# Mutating a minibinder against a bacterial YqcC-like domain

The binder covered a stretch of a bacterial YqcC-like domain-containing protein where aromatic and aliphatic side chains from the helices lay between polar loops.

Target: MSGNTRSEKDKQVLAKLAEIEAEMKRIEFWTDDPVKSEVTNFMDAPSFEWWLQCVFLPNARKAARKGEYPEKSQVGLLALRQYDYHTYVEEAQQLLMLLNQFDQLVENS

Starting binder, 73 residues: RRRRPVTLEEFRELIRDLFGDEEGSEEYQRLMDEVERAFRRARREGLSDDEIWDEIMRIILRNFSPFGSPSQQ

Here is the predicted structure of the unmutated complex.
Amino acid sequence: MSGNTRSEKDKQVLAKLAEIEAEMKRIEFWTDDPVKSEVTNFMDAPSFEWWLQCVFLPNARKAARKGEYPEKSQVGLLALRQYDYHTYVEEAQQLLMLLNQFDQLVENS
Amino acid sequence: RRRRPVTLEEFRELIRDLFGDEEGSEEYQRLMDEVERAFRRARREGLSDDEIWDEIMRIILRNFSPFGSPSQQ
């Protein structure tokens, strides 16, 4: 990757994750105490939005802080199926775009 | 507002797209079998397309973990 260094990639990924969180808050897909109230008895994700907030974002931030990324990142594919395949969810379209951009940053080689 | 019918082949394609690098593993086959059984049960029980989608996506998300996987981190 001639145009991108590991340190620059880490910064871009963290910035994108902040954009994703901000967009989730803007469209009200974010809950201030979601894990405690929505996951009372679930080990599995009760919704895609819960998974984004409580599993994806924390783990993606951890990966970016270590500079260790998976070979494939397909959160955008899941978001596409959730928001623009079975039913079109207009308010989620910016979030979908941000998740696709995140995948591209992670997979950039 | 757009709607597409929910089909088992759609879920098979999604699983291949997400987990195709592990095709042939026991974990991949168990996931595919679980999703097929859940889809067929939901159809027999008369669940709506939305209900089927939500149920199968929960199964897939339990196994999709590039950043939170029980597979290696």

The binder's N-terminal loop ran along target D84 to Y88, and its first helix lay against Q74, L77, L78 and R81. Its third helix reached from target Q82 and H86 across to F48, W51 and D44. In the C-terminal loop, binder F67 sat in a pocket that included target F56, A60, P70, F102 and V106.

Every structure here was predicted, and every binding outcome was computed from those models rather than measured. Each mutant was built on and compared with the reference, the best design up to that point.

## 1. R2V/R4F/L18Y

The bottom line on R2V/R4F/L18Y was poorer predicted binding. In the N-terminal loop, valine gave up R2's salt bridge to target D84, and F4 still touched Y85 but lacked the arginine's hydrogen bonds. In the first helix, Y18 kept target Q74 but lost L77 and L78. The pose shifted, and any of these losses could have contributed.

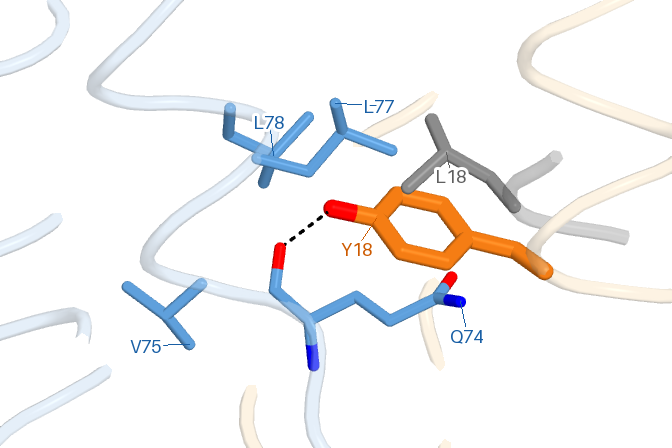
Binder L18Y beside target Q74, V75, L77 and L78, with the old side chain gray, the new one orange and target residues blue. These views use one predicted model apiece and draw its polar contacts as dashes; the text counts only contacts that most of the models share.

## 2. M57E/L61Q/R62K

Introducing M57E/L61Q/R62K lowered predicted binding sharply, and the mutant could not be placed reliably. In the third helix, L61 had rested against target F48 and W51, M57 had grazed L78, and R62 had paired with D44. Lysine kept that positive charge, so I suspected the polar side chains introduced opposite a hydrophobic patch.

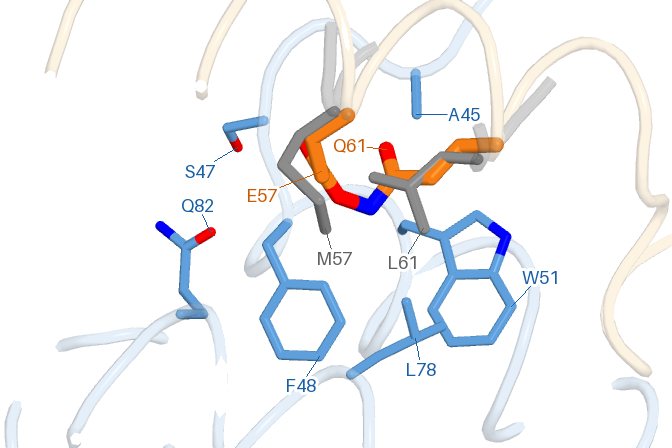
Binder L61Q and M57E overlaid on the reference pose, near target F48, W51, L78 and Q82.

## 3. R4S/W53Q/R62H

After R4S/W53Q/R62H, the predicted affinity was lower. S4 still hydrogen-bonded to target Y85 and H86, but H62 lost the D44 salt bridge. In the third helix, Q53 exchanged tryptophan's contacts with target R81 and Q82 for a bond to the R81 backbone and contact with H86. Losing the broad aromatic face was one plausible cost.

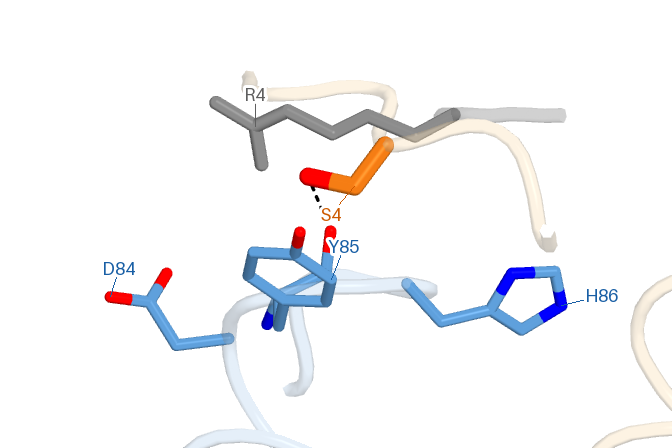
Binder R4S beside target D84, Y85 and H86.

## 4. E10A/D21V/R62E

The bottom line on E10A/D21V/R62E was essentially unaffected predicted binding, so the reference stayed. A10 still touched target Y85, and loop residue D21 had only brushed K72. Reversing the charge at binder position 62 removed the salt bridge to target D44, which suggested that this pair mattered little.

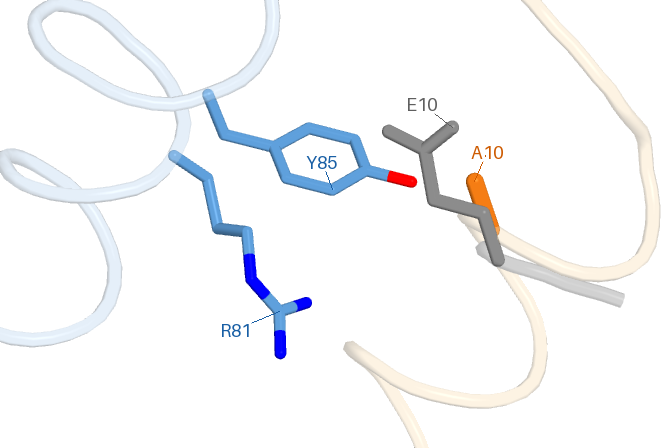
Binder E10A beside target R81 and Y85.

## 5. E10W/E13R/F67K

Introducing E10W/E13R/F67K greatly lowered predicted binding and left no trustworthy model of the complex. Tryptophan added bulk near target Y85, and R13 brought a like charge toward R81. My main suspect was F67K, which offered a charged amine to the largely hydrophobic pocket that phenylalanine had filled.

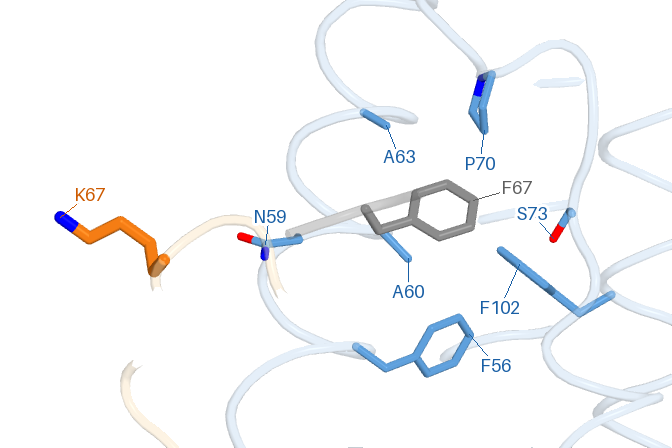
Binder F67K overlaid on the reference pose, among target F56, N59, A60, P70 and F102.

## 6. R2I/L14E/G68D

After R2I/L14E/G68D, the predicted affinity was much lower, and the binder's position was uncertain. Isoleucine could not replace R2's salt bridge to target D84. L14E put a carboxylate where the first helix had leaned on target L77 and R81, and G68D added another beside the pocket residue F67. Their effects could not be separated.

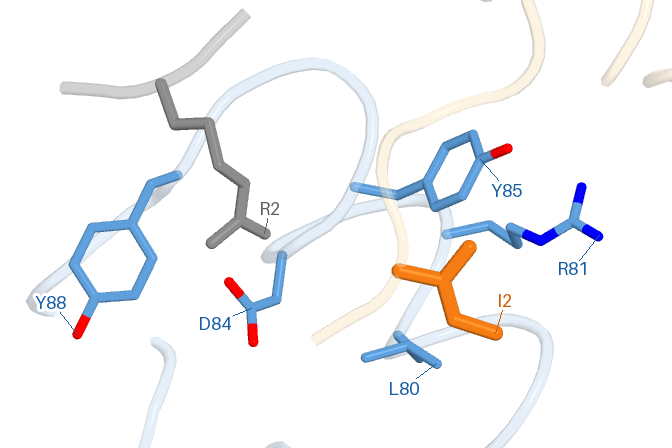
Binder R2I overlaid on the reference pose, near target D84, Y85 and Y88.

## 7. R4H

The bottom line on R4H was improved predicted binding, and this mutant became the reference. Histidine kept the contact with target Y85 and the hydrogen bond to its backbone. The pose shifted: binder R3 met target H86, D50 bonded to T87 and the F64 backbone to W51, while some N-terminal and first-helix contacts lapsed. The gain may have come from this reseating, since position 4 itself acquired no new partner.

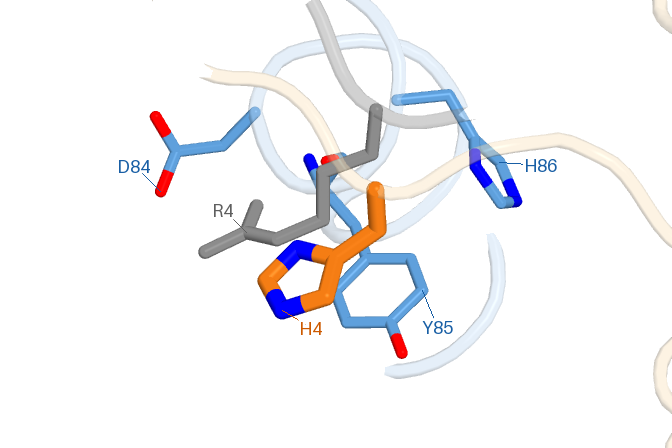
Binder R4H beside target D84, Y85 and H86.

## 8. E10P/D54H/F64Y

Introducing E10P/D54H/F64Y raised predicted binding, and all three mutations were carried forward. The pose moved again, and P10 settled against target Y85. D54 had hardly reached the target, whereas H54 lay against F42, A45 and S47 and bonded to the A45 backbone. In the C-terminal loop, Y64 kept its ring against target W51 and L78 while adding a hydrogen bond to the Q74 backbone. Each gained something, so none could take sole credit.

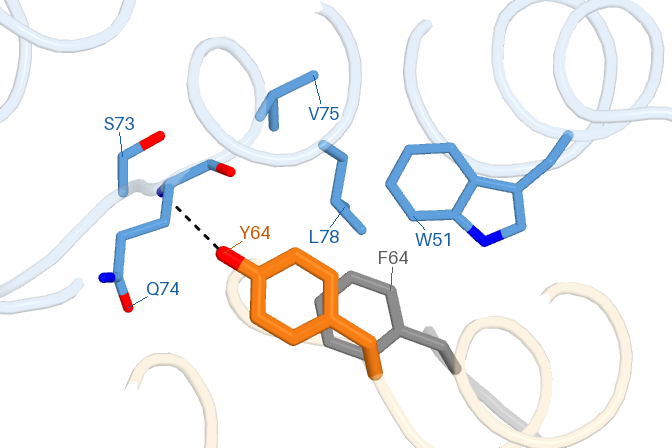
Binder F64Y beside target W51, Q74, V75 and L78.

## 9. F11M/L14F/F67L

After F11M/L14F/F67L, the predicted affinity was lower. M11 only skimmed the target, and F14 kept leucine's partners, although nearby P10 and D17 lost contacts. L67 stayed in the target's pocket but no longer reached F56, N59 or S73. Leucine probably filled that space less completely than an aromatic ring.

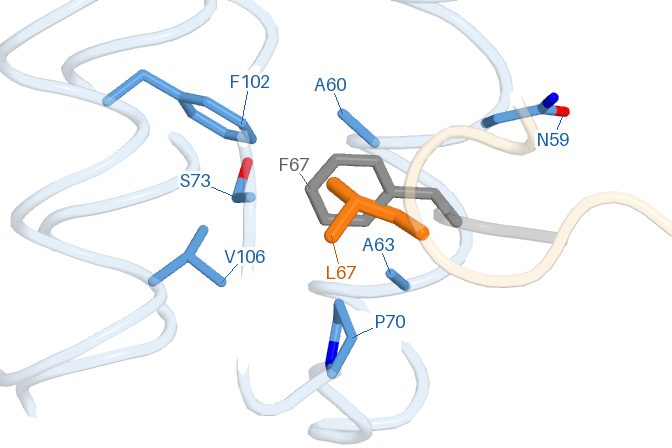
Binder F67L among target N59, A60, P70, S73, F102 and V106.

## 10. L47I

The bottom line on L47I was poorer predicted binding. Neither side chain at this loop position made a lasting contact with the target. Elsewhere, binder W53 lost its bond to target Q82 and H54 slipped off S47, while the N-terminal loop gained contacts. The effect was presumably indirect, and the contacts did not establish its cause.

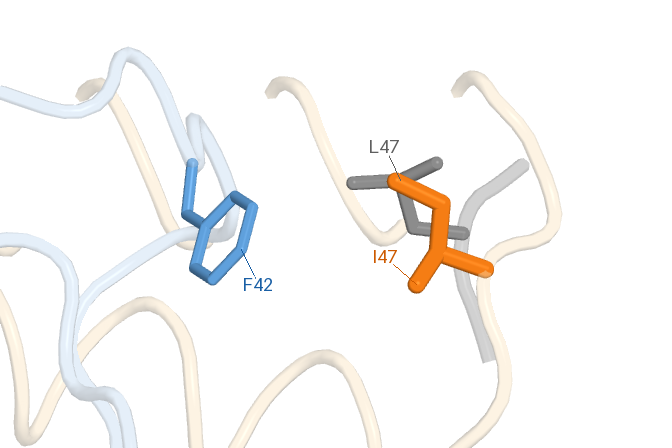
Binder L47I with target F42.

## 11. H4R/H54D/S65P

Introducing H4R/H54D/S65P lowered predicted binding substantially. Two of these mutations restored starting residues: R4 still touched target Y85, but D54 abandoned the patch around A45. Proline 65 made no steady contact itself, yet it may have reshaped the loop, since neighboring Y64 came away from target W51.

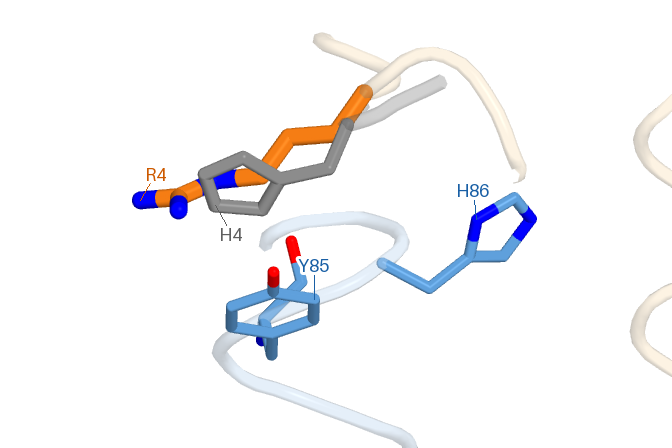
Binder H4R beside target Y85 and H86.

## 12. I52Y/H54M/Q72W

After I52Y/H54M/Q72W, the predicted affinity was lower. Y52 stayed clear of the target, and W72, near the C-terminus, found target W50. M54 lost histidine's hold on F42, A45 and S47. Together with the aspartate result, this suggested that the site suited a ring able to donate a hydrogen bond, though neither substitution was tested alone.

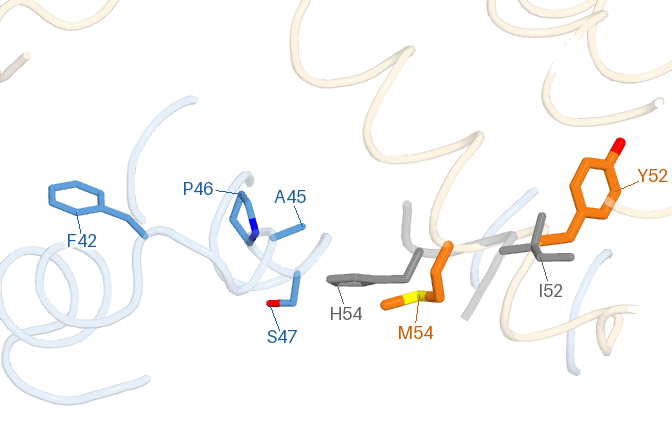
Binder H54M and I52Y with target F42, A45, P46 and S47.

## 13. D17E

The bottom line on D17E was little change in predicted binding, and aspartate was retained. The longer acid in the first helix still lay against target L77 and hydrogen-bonded to Q74, although the bond to K72 disappeared. Either length seemed acceptable here.

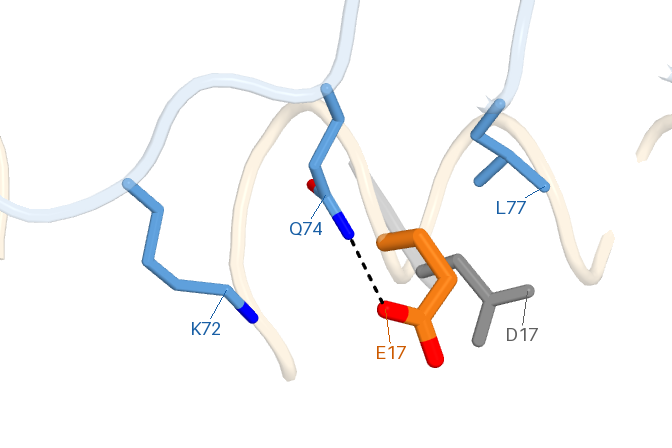
Binder D17E beside target K72, Q74 and L77.

## 14. L18Q/E51F/Q72S

Introducing L18Q/E51F/Q72S lowered predicted binding by a wide margin. F51 kept target F42 and added A45, while position 72 made no steady contact before or after. Q18 lost target L78 and only grazed Q74, and adjacent D17 lost its bond to Q74. As with tyrosine earlier, replacing this leucine probably loosened the first helix's fit.

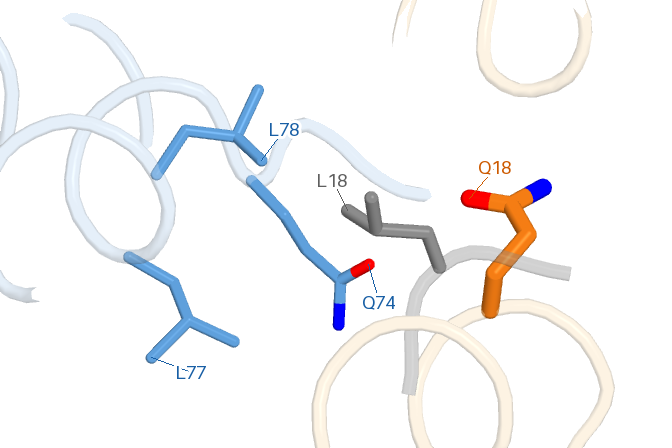
Binder L18Q beside target Q74, L77 and L78.

## 15. E51G

After E51G, the predicted affinity was about the same, and the reference was unchanged. Removing this third-helix side chain erased its contact with target F42, which apparently contributed little.

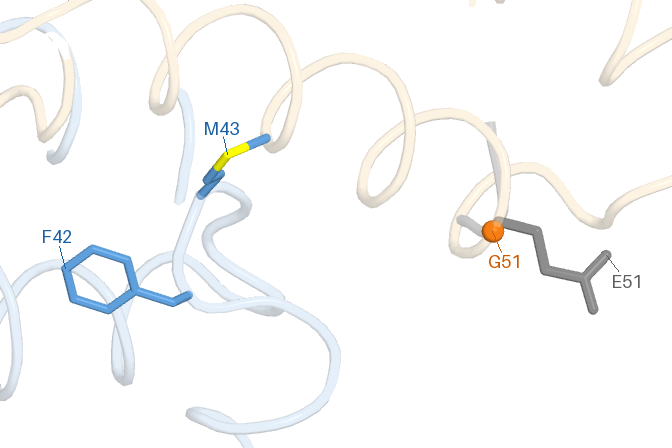
Binder E51G beside target F42 and M43.

## 16. W53F/M57F/R58G

The bottom line on W53F/M57F/R58G was improved predicted binding, making it the reference. F53 gave up tryptophan's hydrogen bond to target Q82 but lay against R81, Q82 and H86. Where M57 had just brushed target L78, F57 reached F48, L78 and R81. G58 shed most of arginine's contact with A45 and P46. Fuller hydrophobic packing at 57 was the likeliest explanation, though it was not isolated.

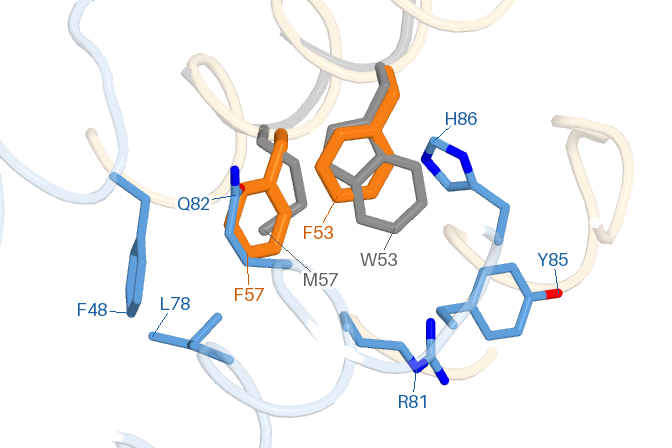
Binder W53F and M57F against target F48, L78, R81, Q82 and H86.

## 17. E34D

Introducing E34D left predicted binding intact, and the mutation was not adopted. It preserved the charge at a second-helix position that lay away from the target.

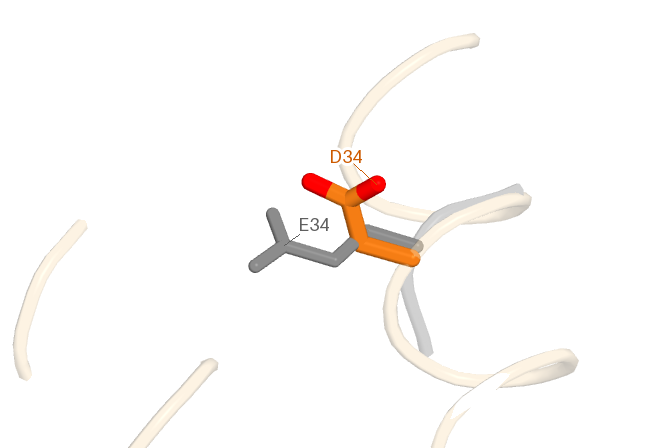
Binder E34D, with no target residue close enough to draw.

## 18. R3Y/L14D/F57D

After R3Y/L14D/F57D, the predicted affinity was far lower. Position 3 remained peripheral. D14 formed a salt bridge with target R81 but lost L77 and L78, while D57 lost L78 and R81 and scarcely reached F48. The new ion pair apparently could not compensate for the lost hydrophobic contact, consistent with the earlier mutants carrying glutamate at these positions.

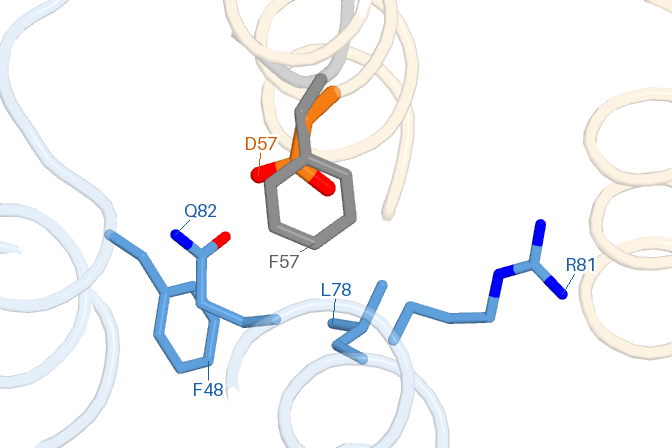
Binder F57D near target F48, L78, R81 and Q82.

## The final design and what this target wants

The best design was mutant 16, which carried R4H/E10P/W53F/D54H/M57F/R58G/F64Y. Its interface was modelled with confidence, and its predicted binding was far better than that of the starting binder.

Final binder: RRRHPVTLEPFRELIRDLFGDEEGSEEYQRLMDEVERAFRRARREGLSDDEIFHEIFGIILRNYSPFGSPSQQ

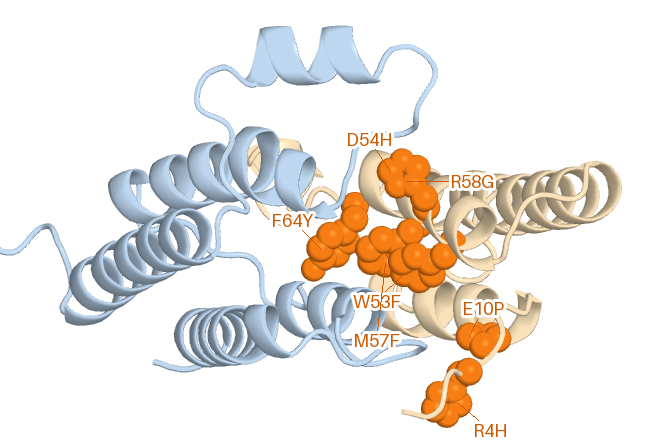
The final complex, with the target pale blue, the binder pale orange and side chains that differ from the start as orange spheres.

The predictions favored hydrophobic coverage of target F48, W51, L77, L78 and the stem of R81, supplied by binder L14, F57, L61 and Y64, with F53 and L18 at the margins. They also favored phenylalanine at binder position 67, in the pocket around target F56, P70 and F102. Most of these assignments rested on mutants with several changes.

Around that core, the models favored rings that also hydrogen-bonded to the target backbone: H4 to Y85, H54 to A45 and Y64 to Q74. Binder position 17 accepted either acid, and the contacts made by E51 and R62 appeared dispensable.

The changes to avoid, by these predictions, were charged or polar side chains at binder positions 14, 18, 57, 61 and 67, even where a salt bridge was available. Leucine was also preferred over isoleucine at position 47, although it lay outside the interface.